The target is translation initiation factor IF-1.

Target sequence: MAKKDGAIEVEGRVVEPLPNAMFRIELENGHKVLAHISGKMRQHYIRILPEDRVVVELSPYDLSRGRIVYRYK

Starting nanobody, numbered sequentially along the chain: QVQLVESGGGSVQAGGSLRLSCAASGSTSGIVLVGWYRQAPGKQRELVAAINYVGVTEYADFVKGRFTISRDNAKNTVYLQMNSLKPEDTAVYYCKAMSLTPGRVRKLLDYWGQGTQVTVSS

In silico complex, binder last:
Amino acid sequence: MAKKDGAIEVEGRVVEPLPNAMFRIELENGHKVLAHISGKMRQHYIRILPEDRVVVELSPYDLSRGRIVYRYK
Amino acid sequence: QVQLVESGGGSVQAGGSLRLSCAASGSTSGIVLVGWYRQAPGKQRELVAAINYVGVTEYADFVKGRFTISRDNAKNTVYLQMNSLKPEDTAVYYCKAMSLTPGRVRKLLDYWGQGTQVTVSS
């Protein structure tokens, strides 16, 4: 299995915005992730739209939750 | 490339126990989640239990404390201890792994075993 202290960052596609500044992300294998944007991206006013390609940092405590840390142009 | 081999299935009487094993081989260092699923005839495949790379477990509601998922990382093996078995637990049990691809841009891929039959008679 992956190392316990390793960050898990995976590519995903934004499906839709959700309440409370959350987003539904779909990964390559079809896994769904509920994610918020990172504080750094919020500081730079990065807007997240459906079909955007993103990198999501997954929570080690719940792989269905994560944080968007990058958006591809 | 992950290969999964299930074992430990068989026939038992109601109230009995079985221990399923899921042995992983190949590129196993990327595995982040291993789950057990089951499929009875005429039904959809359903999650039974899962364990992730940091040891967090999840169980379907129908398990009700009867099954326990565990892992032995040295053997790359995940176990499902099934106690207090009921006839409705009769199904083919499948192991599934979610694994990270190698490289700079990572994706998650699913891998499935071929399944092992569990039959619980009254």

All structures and changes in binding described here are predictions, not measurements.

## Trial 1: Leu100Phe

Leu100Phe makes what is predicted to be a much worse binder than the starting design. In CDR3, Leu100 rests against the target's Ile8, and phenylalanine keeps that contact while also reaching Val10. The added contact does not explain the loss, but a rigid ring may fit this hydrophobic strand surface less well than a branched aliphatic chain.

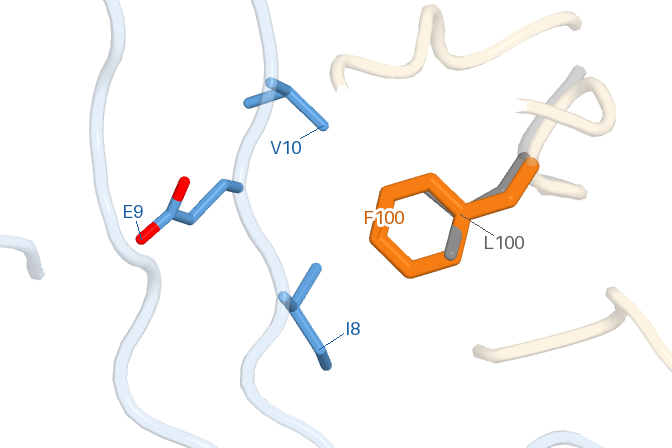
Leu100Phe beside the target's Ile8, Glu9 and Val10, with the old side chain gray, the new one orange and target residues blue. Throughout, dashed lines are the polar contacts of just the one model drawn; the text follows the consensus of the predictions, so the two can differ.

## Trial 2: Tyr53Asp

Bearing Tyr53Asp, the binder is predicted to bind far less strongly. Tyr53, in CDR2, lies against the target's Met1 through Lys4, Ile8 and Pro60. The aspartate variant cannot be placed reliably, so its contacts are unknown. A short, charged side chain plausibly suits this partly hydrophobic spot poorly, despite the nearby lysines.

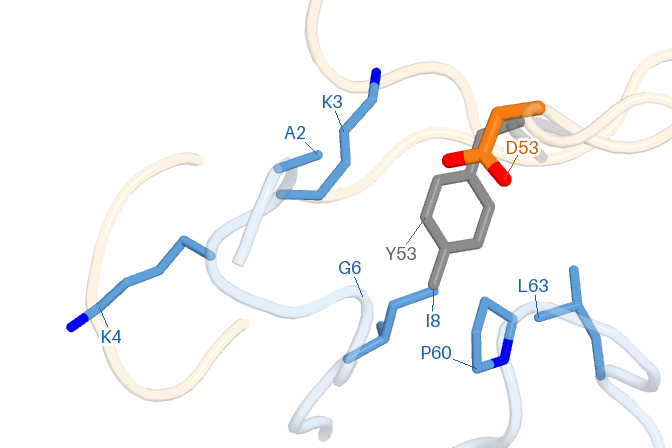
Tyr53Asp with the target's Ala2, Lys3, Lys4, Ile8, Pro60 and Leu63.

## Trial 3: Val32Met

For this binder, Val32Met hinders predicted binding. Valine and methionine at this CDR1 position both touch the target's Ile8 and Leu63, and the binder's Val54 adds a contact with the target's Tyr61. The contacts leave the loss unexplained, though a compact side chain may settle here more easily than a long, flexible one.

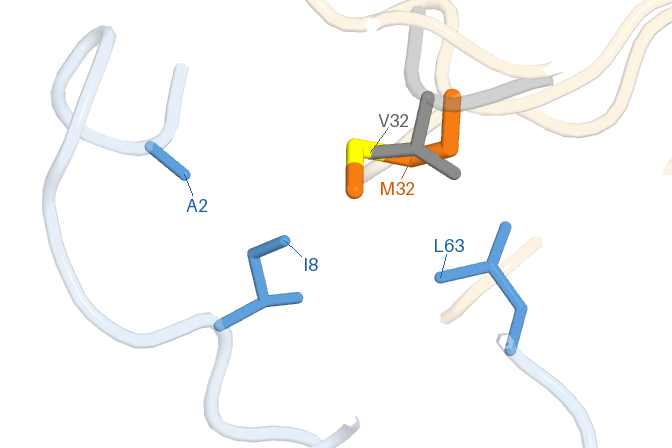
Val32Met with the target's Ala2, Ile8 and Leu63.

## Trial 4: Leu108Ala

The Leu108Ala variant gains predicted affinity. In CDR3, Leu108 contacts the target's Val10 and Leu27 and forms a backbone hydrogen bond with Asn29. Alanine keeps Leu27 and that bond, gives up Val10 and nestles against Asn29.

Elsewhere, the binder's Leu100 takes up the target's Val10, Arg106 gains a backbone hydrogen bond with Glu9, and Lys107 leaves Glu28. The smaller side chain seems to let CDR3 sit more snugly along the target's strand. This variant becomes the incumbent.

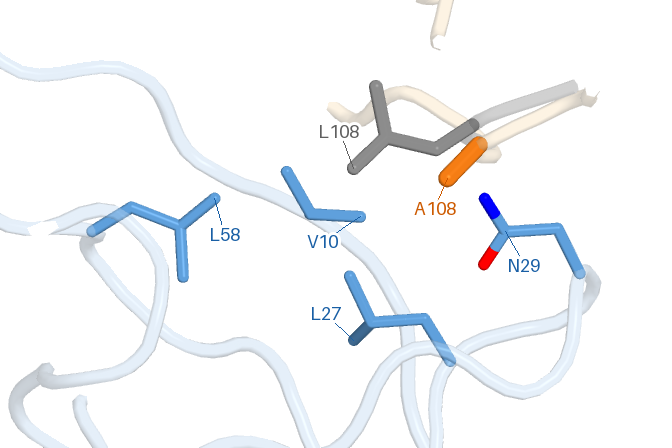
Leu108Ala with the target's Val10, Leu27, Asn29 and Leu58.

## Trial 5: Val56Leu/Leu100Gly

Val56Leu/Leu100Gly gives a much worse predicted binder than the incumbent. In CDR2, leucine at 56 touches the target's Tyr61 just as valine does. Glycine at 100 loses the target's Ile8 and Val10 and finds no lasting replacement, while the binder's Ala108 loosens against the target's Asn29. Uncovering the hydrophobic strand surface is a plausible cause, but this trial cannot separate the swaps.

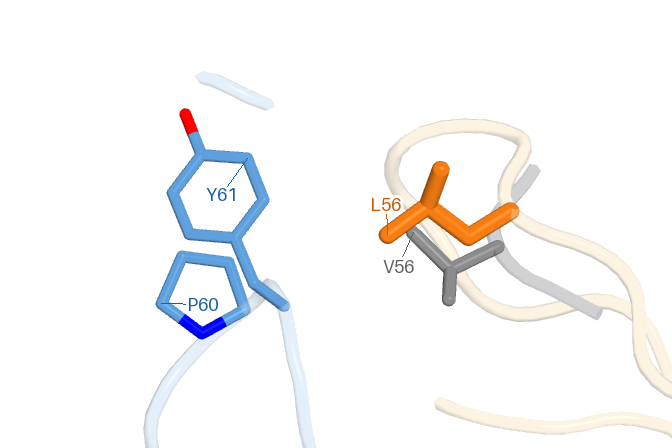
Val56Leu with the target's Pro60 and Tyr61.

## Trial 6: Tyr53Ile/Ala108Leu

With Tyr53Ile/Ala108Leu, the binder is expected to hold the target far less strongly. Of tyrosine's target partners, Ile53 keeps only Met1 and Pro60. The restored Leu108 touches the target's Leu27 but loses alanine's contact and backbone bond with Asn29, and the binder's Leu100 comes away from the target's Val10. The pair undoes the earlier beneficial swap while thinning the CDR2 contacts, and either change could contribute.

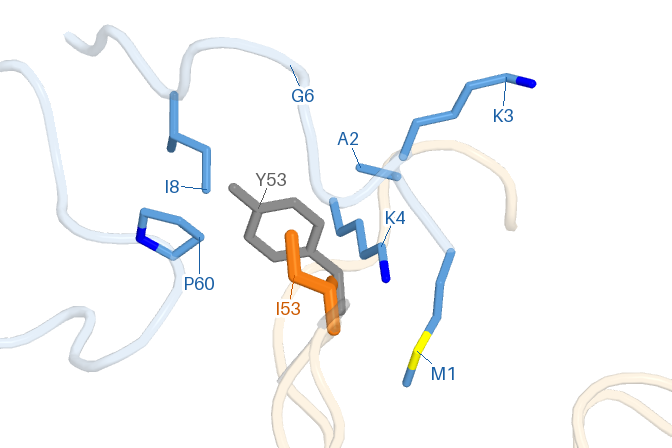
Tyr53Ile with the target's Met1 through Lys4, Ile8 and Pro60.

## Trial 7: Arg104Phe

Arg104Phe hinders binding in the prediction. Arginine and phenylalanine at this CDR3 position both merely graze the target's Glu9, so direct contacts do not account for the loss. A positive charge near that glutamate may help even without a settled salt bridge, and phenylalanine cannot supply one.

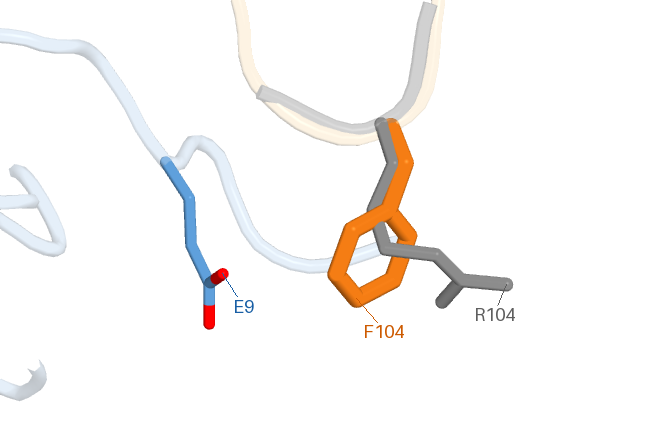
Arg104Phe with the target's Glu9.

## Trial 8: Asp110Gly

The Asp110Gly variant roughly matches the incumbent in predicted affinity. Asp110, in CDR3, lies against the target's Asn29 and hydrogen-bonds to it, whereas glycine hardly reaches it. Meanwhile the binder's Met98 meets the target's Asn29, Arg104 forms a salt bridge with Glu9, and Lys107 meets Glu11. These gains may offset the lost bond, or the bond may be worth little. The incumbent keeps Asp110.

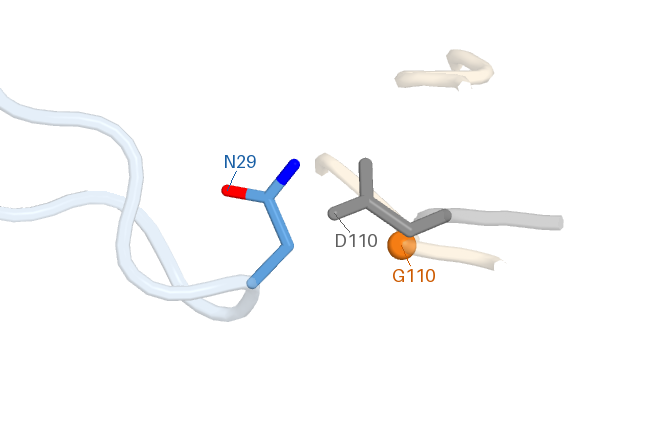
Asp110Gly with the target's Asn29.

## Trial 9: Val54Trp

Val54Trp yields a worse binder by prediction. In CDR2, Val54 touches the target's Lys4 and Pro60, while tryptophan keeps Pro60 and trades Lys4 for Ile8 and Leu63. The binder's Arg104 gains a salt bridge with the target's Glu9, but Ile31 and Val34 lose the target's Met1, and Ile31 also loses its backbone bond with Ala2. The large ring may crowd out the target's N-terminus without making up for it.

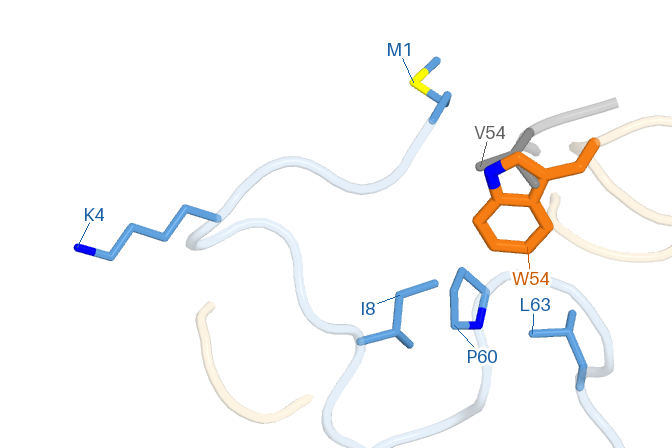
Val54Trp with the target's Met1, Lys4, Ile8, Pro60 and Leu63.

## Trial 10: Leu100Glu

Carrying Leu100Glu, the binder is predicted to bind far more weakly. Glutamate abandons the target's Ile8 and Val10 for a salt bridge with Lys3. The binder's Arg106 picks up the target's Val10 but loses its backbone bond with Glu9, and Ala108 loosens against Asn29. An ion pair with the N-terminal tail appears to be a poor exchange for leucine's hydrophobic fit.

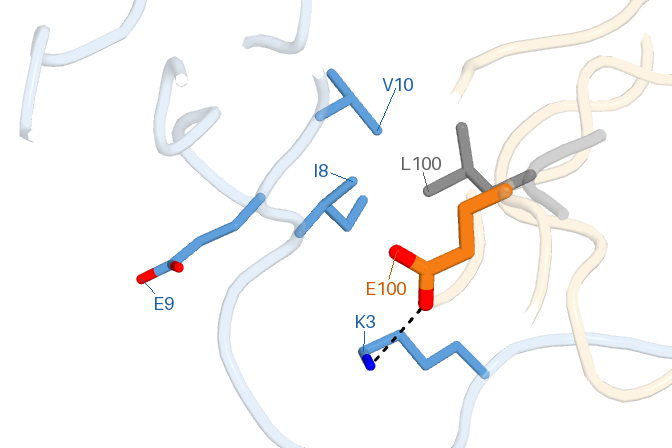
Leu100Glu with the target's Lys3, Ile8, Glu9 and Val10.

## Trial 11: Ile31Leu/Leu109Met

For this binder, Ile31Leu/Leu109Met is about neutral for predicted binding. In CDR1, Leu31 reproduces isoleucine's contact with the target's Met1 and its backbone bond with Ala2. In CDR3, Met109 only brushes the target's Asn29, as leucine does. Both swaps preserve hydrophobic character and leave the contacts as they were. Neither is carried forward.

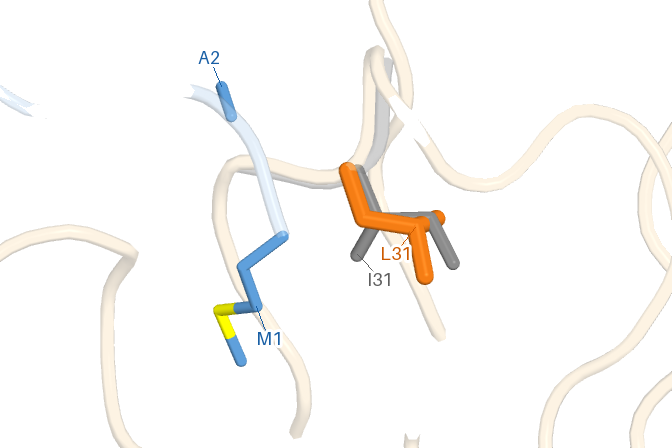
Ile31Leu with the target's Met1 and Ala2.

## Trial 12: Ser29Ile

The Ser29Ile variant shows little change in predicted affinity. In the incumbent, this CDR1 serine makes only glancing contact with the target's Met1 and Ala2. Isoleucine forms a backbone hydrogen bond with Ala2, as serine does in the starting design, so the bond needs no particular help from the larger side chain. Ser29 stays.

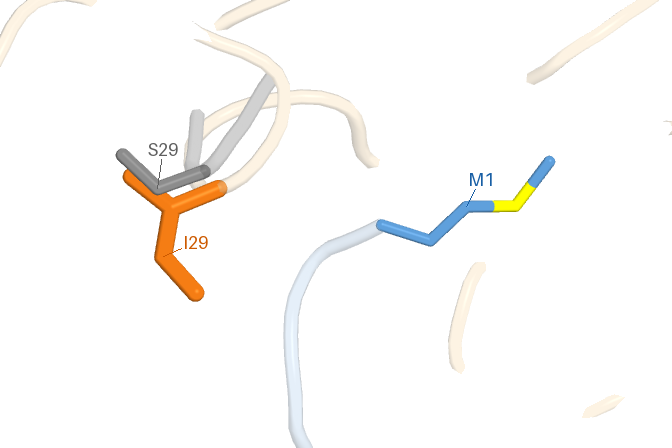
Ser29Ile with the target's Met1.

## Trial 13: Ser29Met

Ser29Met gives a binder predicted to be about as good as the incumbent. Methionine replaces serine's faint touch on the target's Met1 and Ala2 with a contact on Lys3, and the binder's Arg104 forms a salt bridge with the target's Glu9. Extra contact with the tail seems to bring little at this position, and the swap is not kept.

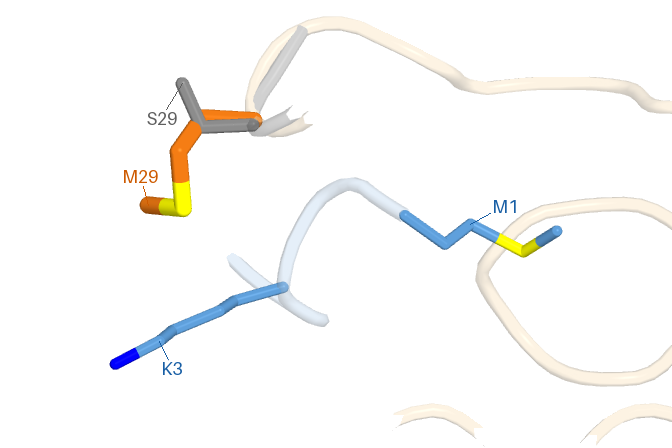
Ser29Met with the target's Met1 and Lys3.

## Trial 14: Ala108Asn

Bearing Ala108Asn, the binder is expected to bind much less strongly. Ala108 fits against the target's Leu27 and Asn29 and bonds to the latter's backbone. With asparagine the binding arrangement is too uncertain to read. Since leucine also fares worse than alanine, space is probably limited here, and a polar amide next to the target's Leu27 may add a further cost.

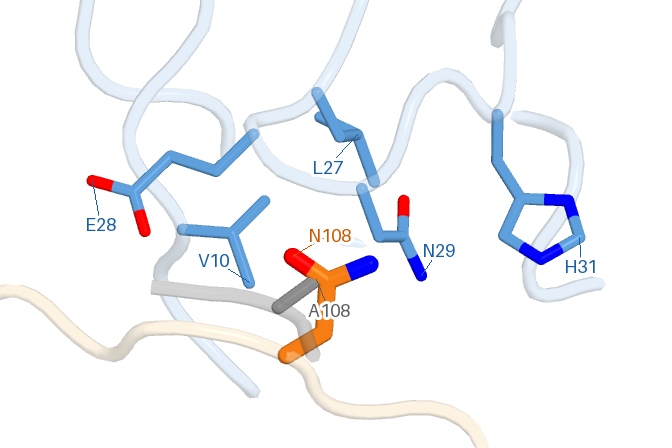
Ala108Asn with the target's Val10, Leu27, Asn29 and His31.

## Trial 15: Asn52Tyr/Tyr53Ile

For this binder, Asn52Tyr/Tyr53Ile helps predicted binding. In CDR2, Asn52 hydrogen-bonds to the backbone of the target's Pro60 and touches Leu63. Tyr52 instead spreads across Tyr61, Asp62 and Leu63 and hydrogen-bonds to the Leu63 backbone. Ile53 makes no persistent contact, giving up Tyr53's hold on the target's N-terminus, Ile8 and Pro60.

The binder also shifts on the target. Its Ile31 and Val34 release the N-terminus, while Met98 gains the target's Leu63, Arg104 forms a salt bridge with Glu9, and Lys107 meets Glu11. A firmer grip on the target's Tyr61 to Leu63 loop appears to outweigh the lost tail contacts, although neither swap is tested alone. Both pass into the new incumbent.

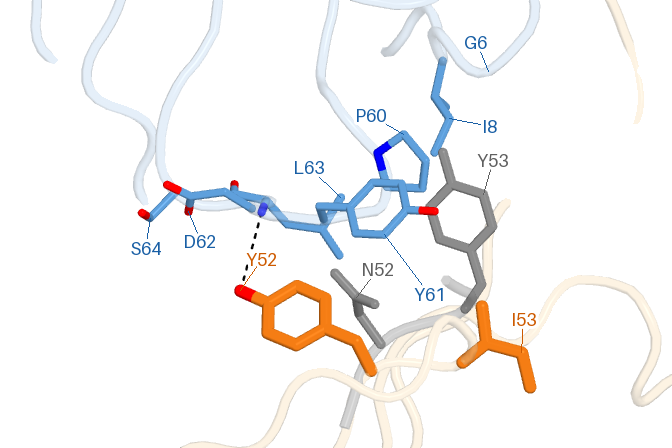
Asn52Tyr/Tyr53Ile with the target's Ile8 and Pro60 through Ser64.

## Trial 16: Tyr52Asp/Leu109Gln

The Tyr52Asp/Leu109Gln variant loses predicted affinity. Asp52 only skims the target's Leu63, giving up tyrosine's loop contacts and hydrogen bond, while Gln109 stays as marginal to the target's Asn29 as leucine. The binder's Val54 loses the target's Pro60, Met98 moves from Leu63 to Asn29, and Ala108 loses its backbone bond with Asn29. The contacts point toward position 52, where a short acid covers little and may be repelled by the target's Asp62, but a share for Gln109 cannot be excluded.

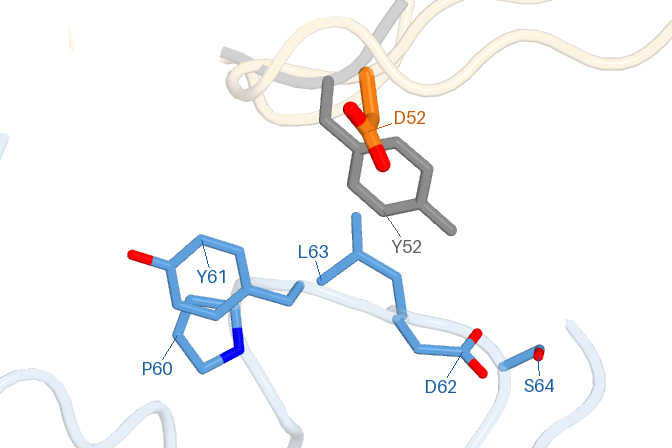
Tyr52Asp with the target's Pro60 through Ser64.

## Trial 17: Leu100Phe/Val105Pro

Leu100Phe/Val105Pro makes a worse predicted binder. Phe100 adds the target's Leu63 to leucine's Ile8 and Val10, and Pro105, also in CDR3, adds Val10 to valine's Glu11 and Val55. However, the binder's Tyr52 loses the target's Asp62 and its bond to the Leu63 backbone, and Lys107 leaves Glu11. The new contacts may come at the expense of the loop grip. Phe100 also fares badly alone in an earlier background, so proline's own effect remains unclear.

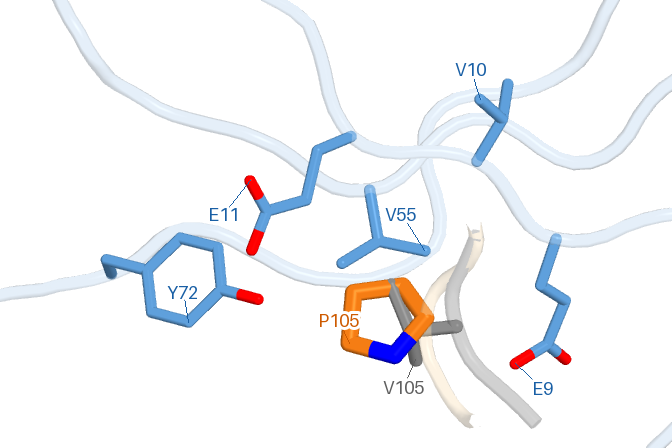
Val105Pro with the target's Glu9, Val10, Glu11, Val55 and Tyr72.

## What the predictions favor

The best design overall is the incumbent from trial 15, carrying Asn52Tyr/Tyr53Ile/Leu108Ala. It is predicted to bind better than the starting design, with moderate confidence in the modelled interface.

Final sequence: QVQLVESGGGSVQAGGSLRLSCAASGSTSGIVLVGWYRQAPGKQRELVAAIYIVGVTEYADFVKGRFTISRDNAKNTVYLQMNSLKPEDTAVYYCKAMSLTPGRVRKALDYWGQGTQVTVSS

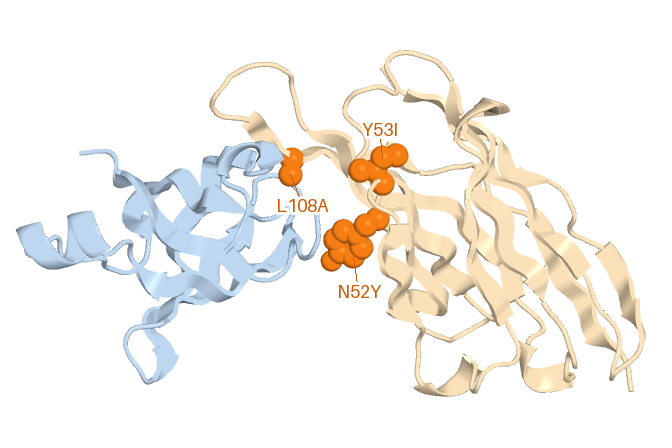
The whole final complex, with the target pale blue, the binder pale orange and side chains that differ from the start as orange spheres.

The predictions favor a CDR3 that runs closely along the target's Ile8 to Glu11 strand. Leu100 covers the target's Ile8 and Val10, Arg106 makes backbone bonds with Glu9 and Glu11, and Val105 rests on Glu11 and Val55. A positive side chain at 104 suits the target's Glu9, and a small nonpolar one at 108 suits Leu27 and Asn29.

On the target's Pro60 to Leu63 loop, they favor a broad, hydrogen-bonding tyrosine at binder position 52, as tested together with Ile53, supported by compact valines at 32 and 54. Contact with the target's N-terminal tail appears dispensable in that arrangement, and binder positions 29, 31, 109 and 110 show some tolerance.

They disfavor acids at binder positions 53 and 100, and probably 52, as well as phenylalanine at 100 or 104 and extra bulk at 32, 54 or 108. On this target, larger side chains that add contacts often lower predicted binding, so fit seems to matter more than coverage.